A valine sits where a lysine-rich loop runs into a helix in this target, an ACB domain-containing protein from Paramecium. Its side chain offers a greasy surface, while the backbone around it offers hydrogen bonds. A 79-residue minibinder was modelled against this spot and a neighbouring helix. The structures and binding effects described here, however plausible, were all computed rather than measured.

Target sequence: MSTVQERFDLVQKFIKSGNTGGKELDNSQKLQLYALFKQISEGPCKGSAPSKLKVVERAKYDAWKKLGSISKEKAQEQYIKVIEGVWPKWNEKAKL

Starting binder: SQEEEDERLLKEGRIEVERMLKSGYSPTEIAEVFVRWLKKNRMSSDFISKIAYIHIQVFEANGVSEEAIQEAIKPFVFV

Structure prediction before any mutation:
Amino acid sequence: MSTVQERFDLVQKFIKSGNTGGKELDNSQKLQLYALFKQISEGPCKGSAPSKLKVVERAKYDAWKKLGSISKEKAQEQYIKVIEGVWPKWNEKAKL
Amino acid sequence: SQEEEDERLLKEGRIEVERMLKSGYSPTEIAEVFVRWLKKNRMSSDFISKIAYIHIQVFEANGVSEEAIQEAIKPFVFV
Repeated sequence: MSTVQERFDLVQKFIKSGNTGGKELDNSQKLQLYALFKQISEGPCKGSAPSKLKVVERAKYDAWKKLGSISKEKAQEQYIKVIEGVWPKWNEKAKL
Repeated sequence: SQEEEDERLLKEGRIEVERMLKSGYSPTEIAEVFVRWLKKNRMSSDFISKIAYIHIQVFEANGVSEEAIQEAIKPFVFV
């Protein structure tokens, strides 16, 4: 029963399709999805925080670090939930 | 040089952030203006981080809450 992985793959297809009906993620959602994707692909955040002078790099690091040691599966679930919050019918659009 | 031009732009940017804030613009409105300019001029990621840090410094110096500052600078991440 690998439904989370299968759903995650479908949500990636949906996002890549651009078929989003003109809705846009806000910047908080974009940052959260960035961090979740890093967790899914690379695991928990490693290394020390970048200098606070490197604002962009630090914001990305902090968002990823905040996820702690959540599993790949949990991160996929959270990613899907963010997308569902913006596009509740994303799954129907992904099949088109 | 590009480095000298960047330093000049950062100095002018600090003055402008402060002017806008004291004129009553919200931190979010100010950041949005700068983000549009950064995208239009295709500024480097290094410059984007520096100008974002200037926003943080000016906002802190003028009593903007940490929460408002963190929210305002998020658009710089996705320029």

The binder's third helix lay against target residues Lys52 to Glu57, while its fourth helix and tail reached Asn27, Ser28, Lys30, Leu31 and Lys60. In each trial, a script swapped binder residues in the parent sequence, meaning the best design so far.

## Trial 1: Helices one and two

Glutamate 12 to alanine and valine 35 to alanine changed residues with no steady hold on the target. From what the model said, the pair likely enhanced binding, and both swaps entered the parent sequence. Neither alanine made steady contact either. Alanine favors helices, so the benefit may have come through the binder's own fold.

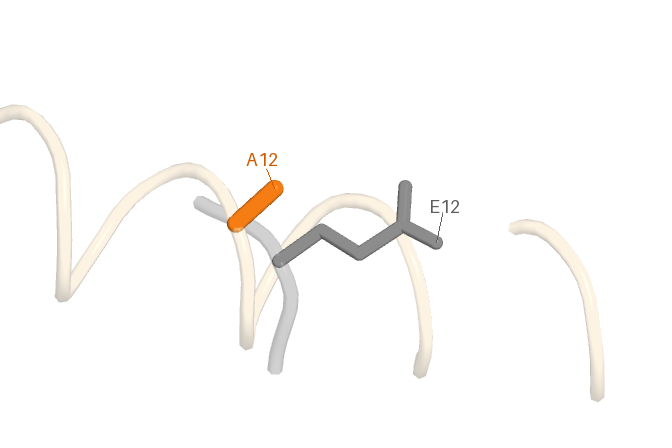
Glutamate 12 to alanine, with no target residue near enough to draw; close-ups show old side chains in gray, new ones in orange and target residues in blue. Throughout, dashed lines are the polar contacts of just the one model drawn; a bond that most other predictions lack is treated as absent in the text.

## Trial 2: Similar side chains

The swaps were isoleucine 56 to valine, lysine 74 to arginine, phenylalanine 76 to histidine and valine 77 to isoleucine. In that order, the old residues rested on target Val55, hydrogen-bonded to Ser28, grazed Val56 and leaned on Lys60. The modelled complex appeared far less stable than the parent's, and the binder could not be placed reliably. Mostly conservative changes may have added up to a poor fit.

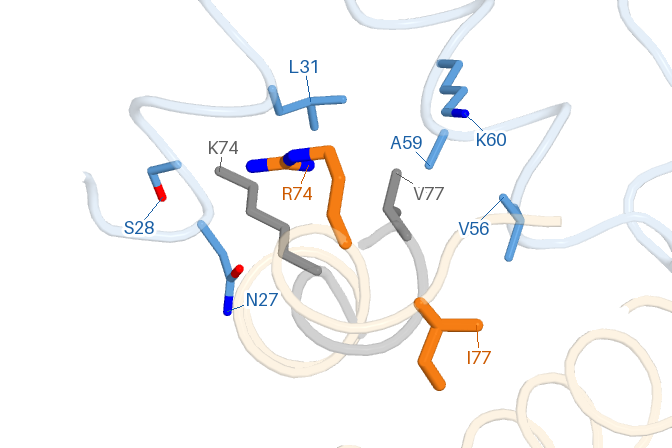
Valine 77 to isoleucine and lysine 74 to arginine, overlaid on the parent's pose near target Ser28 and Lys60.

## Trial 3: The tail

Phenylalanine 78 to isoleucine replaced a ring lying against target Lys30 and Leu31. This swap greatly loosened the predicted grip, leaving no dependable binding position. Isoleucine is also hydrophobic, so the ring's breadth and flatness probably mattered.

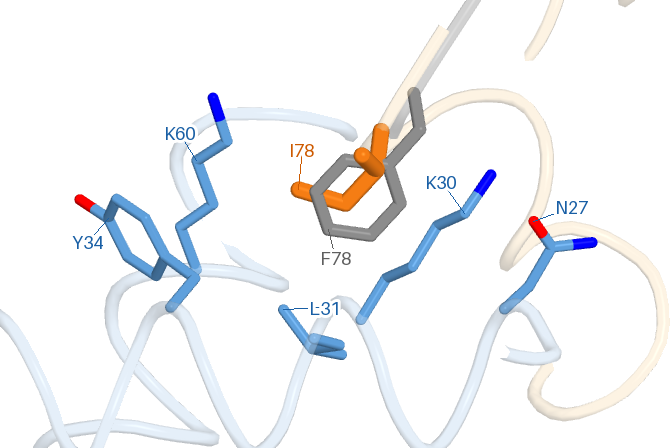
Phenylalanine 78 to isoleucine, near target Lys30, Leu31 and Tyr34.

## Trial 4: Across the interface

Tyrosine 53 to histidine and isoleucine 56 to valine altered residues touching target Val55, with the tyrosine also on Leu53. Lysine 74 to glutamine and phenylalanine 78 to threonine altered the partners of target Ser28 and of Lys30 and Leu31, respectively. Predicted affinity came out far behind the parent's, and placement was uncertain. Losing the Phe78 ring was a plausible cause, though not isolated here.

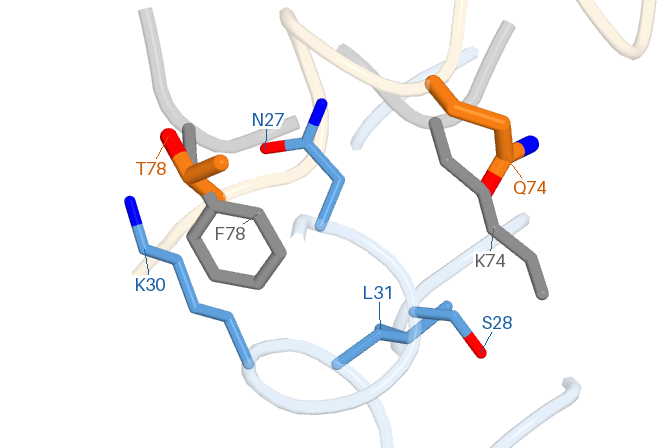
Phenylalanine 78 to threonine and lysine 74 to glutamine, near target Ser28, Lys30 and Leu31.

## Trial 5: Helices three and four

This trial combined serine 49 to threonine, isoleucine 73 to glutamate, lysine 74 to proline and phenylalanine 76 to leucine. Lys74 bonded to target Ser28, while the others only brushed the stretch from Leu53 to Glu57. According to the model, the set likely diminished binding sharply, and no convincing arrangement emerged. Proline may have distorted the helix, and glutamate would be a poor neighbour for target Val55.

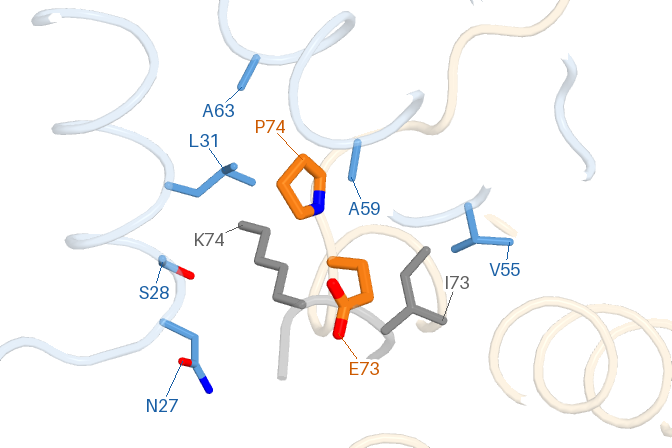
Lysine 74 to proline and isoleucine 73 to glutamate, overlaid on the parent's pose near target Ser28 and Val55.

## Trial 6: Positions 71 and 76

Glutamate 71 to tyrosine replaced a hydrogen-bond partner of target Ser28, and phenylalanine 76 to leucine replaced a residue grazing target Val56. Carrying both, the computed complex appeared much less stable. Tyr71 found no lasting contact, and Leu76 remained marginal. Binder Val77 and Phe78 picked up target Ala59 and Lys60, respectively, but perhaps could not make up for the lost bond.

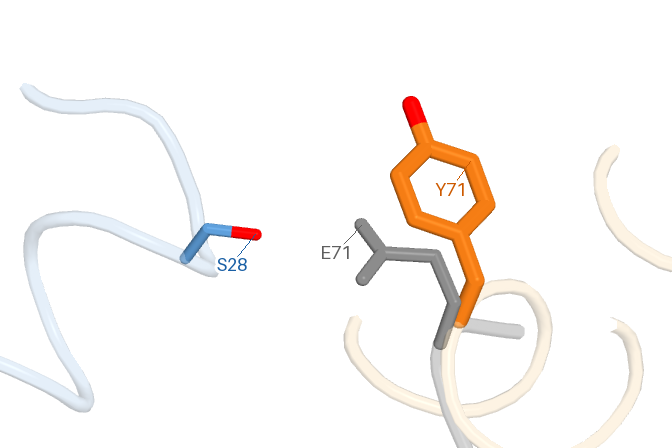
Glutamate 71 to tyrosine, beside target Ser28.

## Trial 7: Two hydroxyls

Tyrosine 53 to serine and valine 77 to threonine changed residues resting on target Leu53 and Val55, and on Lys60, respectively. Grafting them onto the parent severely loosened its predicted grip, and the model could not settle on a position. Small polar side chains may have left too little greasy surface.

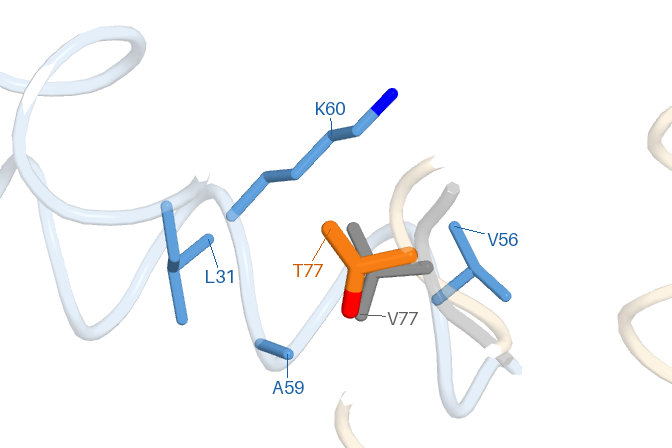
Valine 77 to threonine, near target Leu31, Val56, Ala59 and Lys60.

## Trial 8: Positions 56 and 77

Isoleucine 56 to leucine and valine 77 to tyrosine changed partners of target Val55 and Lys60. The variant's predicted affinity came out behind. Leu56 slipped off Val55, while Tyr77 reached target Leu31, Val56 and Ala59. Binder Phe78 met Lys60, but Lys74 stopped packing against Ser28. The bulky tyrosine may have gained its contacts at its neighbours' expense.

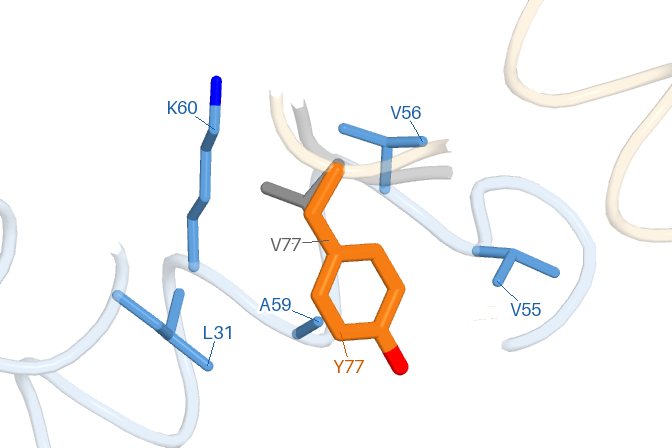
Valine 77 to tyrosine, among target Leu31, Val56, Ala59 and Lys60.

## Trial 9: Polarity and charge

Alanine 52 to serine and tyrosine 53 to phenylalanine altered residues against target Val55. With them came glutamate 71 to lysine, at a partner of target Ser28, and phenylalanine 76 to histidine, at a light contact with Val56. The model suggested greatly diminished binding and gave no trustworthy pose. A hydroxyl beside Val55 or a reversed charge beside Ser28 could have been responsible.

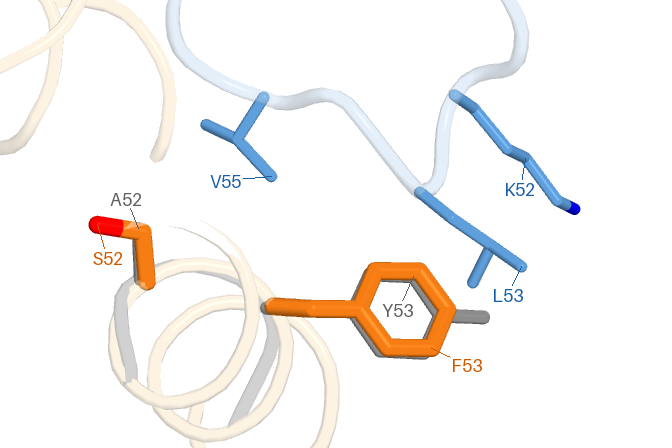
Tyrosine 53 to phenylalanine and alanine 52 to serine, overlaid on the parent's pose near target Lys52, Leu53 and Val55.

## Trial 10: Position 49

Serine 49 to glutamate lengthened a residue that, in the parent, only skimmed target Leu53 through Glu57. The predicted complex appeared far more stable, and this became the parent sequence.

Glu49 packed against target Lys54, Val55 and Val56 and hydrogen-bonded to the backbone of Val55, Val56 and Glu57. Backbone NH groups at the start of a helix lack their usual partners, so the carboxylate probably capped them, outweighing the like charge of Glu57. Binder Asp46 also formed a salt bridge with Lys54, and Ile73 settled onto Val55.

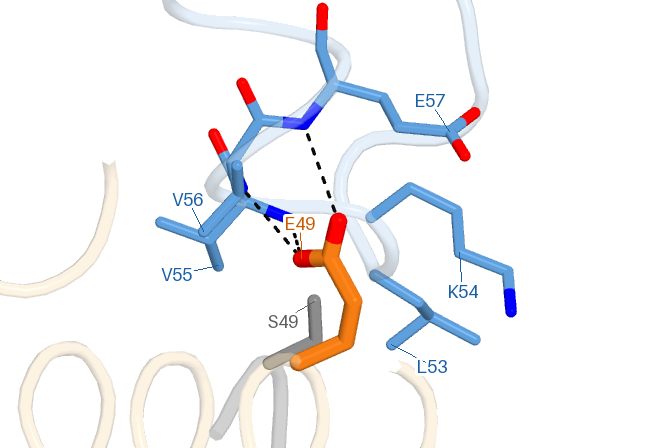
Serine 49 to glutamate, against target Leu53 through Glu57.

## Trial 11: Helix three to the tail

The swaps were glutamate 49 to glutamine, tyrosine 53 to serine, phenylalanine 76 to lysine and phenylalanine 78 to tyrosine. The old residues respectively capped the target helix, covered Lys52, Leu53 and Val55, grazed Val56, and lay on Lys30 and Leu31. Together, the changes greatly loosened the modelled grip. With no reliable placement to inspect, none could be singled out.

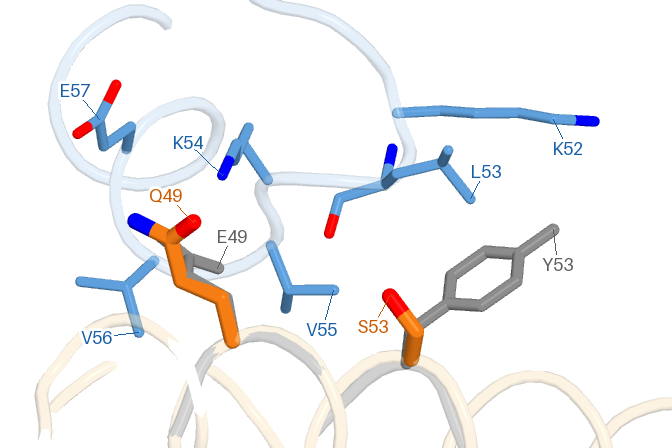
Glutamate 49 to glutamine and tyrosine 53 to serine, overlaid on the parent's pose beside target Lys52 through Glu57.

## Trial 12: Consecutive positions

This trial made isoleucine 73 to valine, lysine 74 to leucine, proline 75 to valine and phenylalanine 76 to aspartate. Ile73 rested on target Val55, Lys74 bonded to Ser28, and the other two brushed Asn27 and Val56. Computed affinity came out far behind.

Val73 kept its contact, and Leu74 packed on Asn27 and Ser28 but could not hydrogen-bond. Val75 and Asp76 stayed peripheral, while binder Phe78 gained Asn27. The missing bond, or a charge near greasy Val56, may explain the drop.

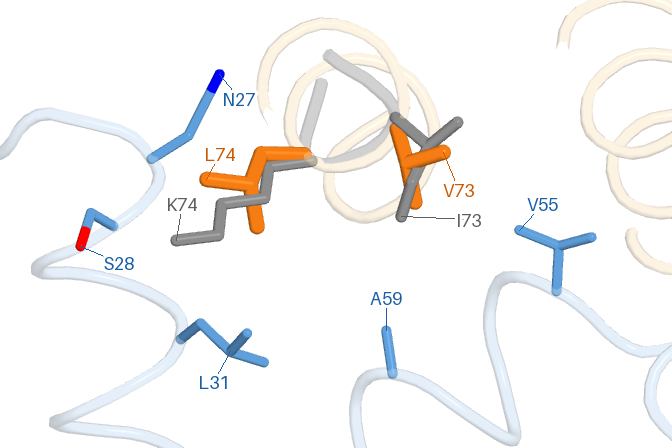
Lysine 74 to leucine and isoleucine 73 to valine, near target Asn27, Ser28 and Val55.

## Trial 13: Around position 49

Leucine 21 to valine and serine 45 to leucine changed residues without steady target contacts. They came with glutamate 49 to asparagine, at the helix cap, and proline 75 to alanine, at a faint contact with target Asn27. From what the model said, the set likely enhanced binding, and it was carried forward.

Leu45 packed on target Val56. Asn49 kept the backbone bonds to Val55 and Val56 and bonded to Glu57 without a like charge. Val21 and Ala75 added no contact, binder Phe78 gained target Tyr34 and Lys60, and Asp46 lost its salt bridge. Extra packing and reduced repulsion were plausible contributors, though neither was tested alone.

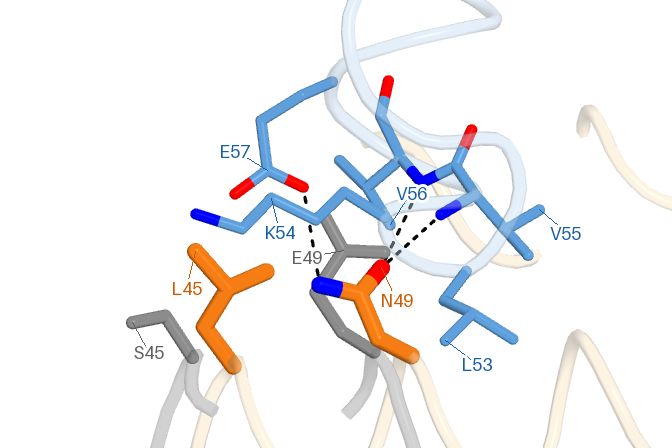
Glutamate 49 to asparagine and serine 45 to leucine, beside target Leu53 through Glu57.

## Trial 14: The rim

Glutamate 32 to leucine changed a residue just within reach of target Asn27. The modelled complex appeared about as stable as the parent's, and the swap was not kept. Leu32 stayed peripheral. Binder Glu71 lost its Ser28 bond and Phe78 its Lys60 contact, suggesting that neither was essential.

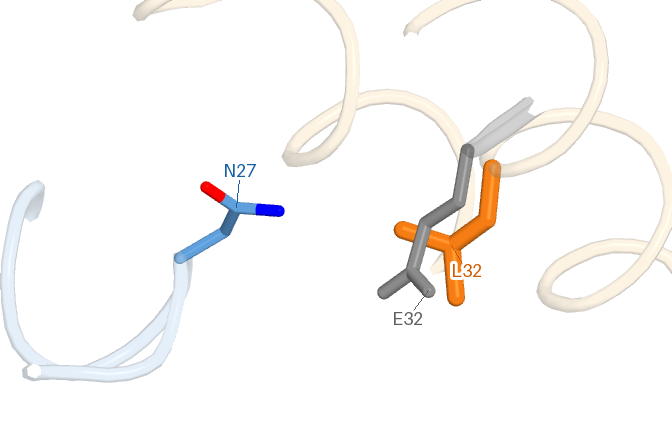
Glutamate 32 to leucine, near target Asn27.

## Trial 15: Positions 49 and 74

Asparagine 49 to histidine changed the helix cap, and lysine 74 to arginine changed a residue bonded to target Ser28 and now also against Asn27 and Leu31. Grafting these on greatly loosened the predicted grip. Arg74 kept the lysine's contacts, and His49 kept the backbone bonds but lost the Glu57 bond. Binder Phe78 left Lys60. These modest shifts did not explain so large a fall.

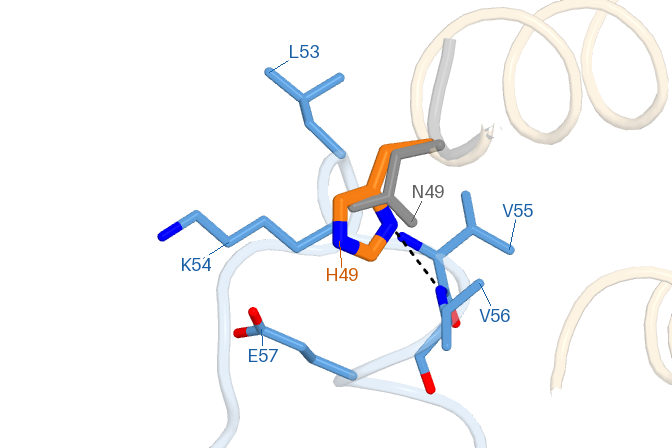
Asparagine 49 to histidine, against target Lys54 through Glu57.

## Trial 16: Position 53

Tyrosine 53 to valine shrank a side chain spanning target Lys52, Leu53 and Val55. Predicted affinity came out about even, and the parent was retained. Val53 touched only Leu53, suggesting that a small hydrophobic contact sufficed here.

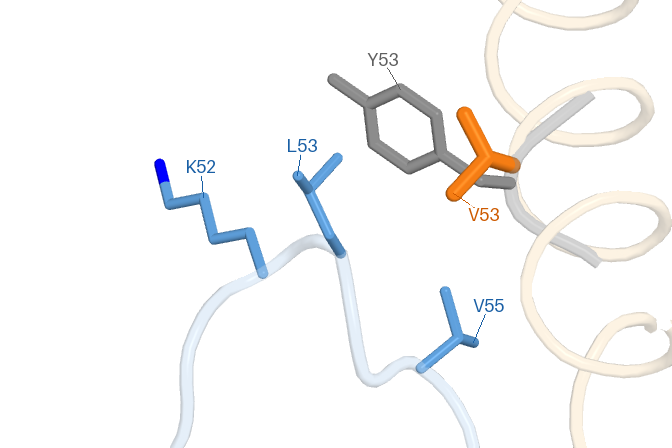
Tyrosine 53 to valine, near target Lys52, Leu53 and Val55.

## What the predictions favor

The best design came from trial 13 and carried Ala12, Val21, Ala35, Leu45, Asn49 and Ala75. It had a confidently modelled interface and was predicted to bind far better than the starting binder.

Final binder: SQEEEDERLLKAGRIEVERMVKSGYSPTEIAEVFARWLKKNRMSLDFINKIAYIHIQVFEANGVSEEAIQEAIKAFVFV

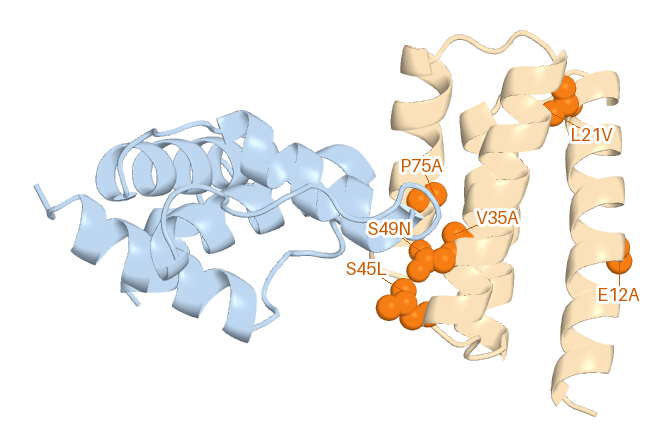
The final complex, with the target pale blue, the binder pale orange and side chains that differ from the start as orange spheres.

The predictions favor a hydrogen-bond acceptor at binder position 49, glutamate or asparagine, to meet the target backbone at Val55 and Val56. Around it they favor hydrophobic cover, with binder Ala52, Ile56 and Ile73 on Val55, Leu45 on Val56, and tyrosine or valine at 53 on Leu53. Across the site, they favor binder Lys74 bonded to target Ser28, a compact Val77 on Lys60, and the Phe78 ring against Lys30, Leu31 and Tyr34.

The clearest thing to avoid is losing that ring. Polar replacements at binder positions 52, 53, 73, 76 and 77 also look risky, as does replacing Lys74, although those swaps were only ever tried alongside others.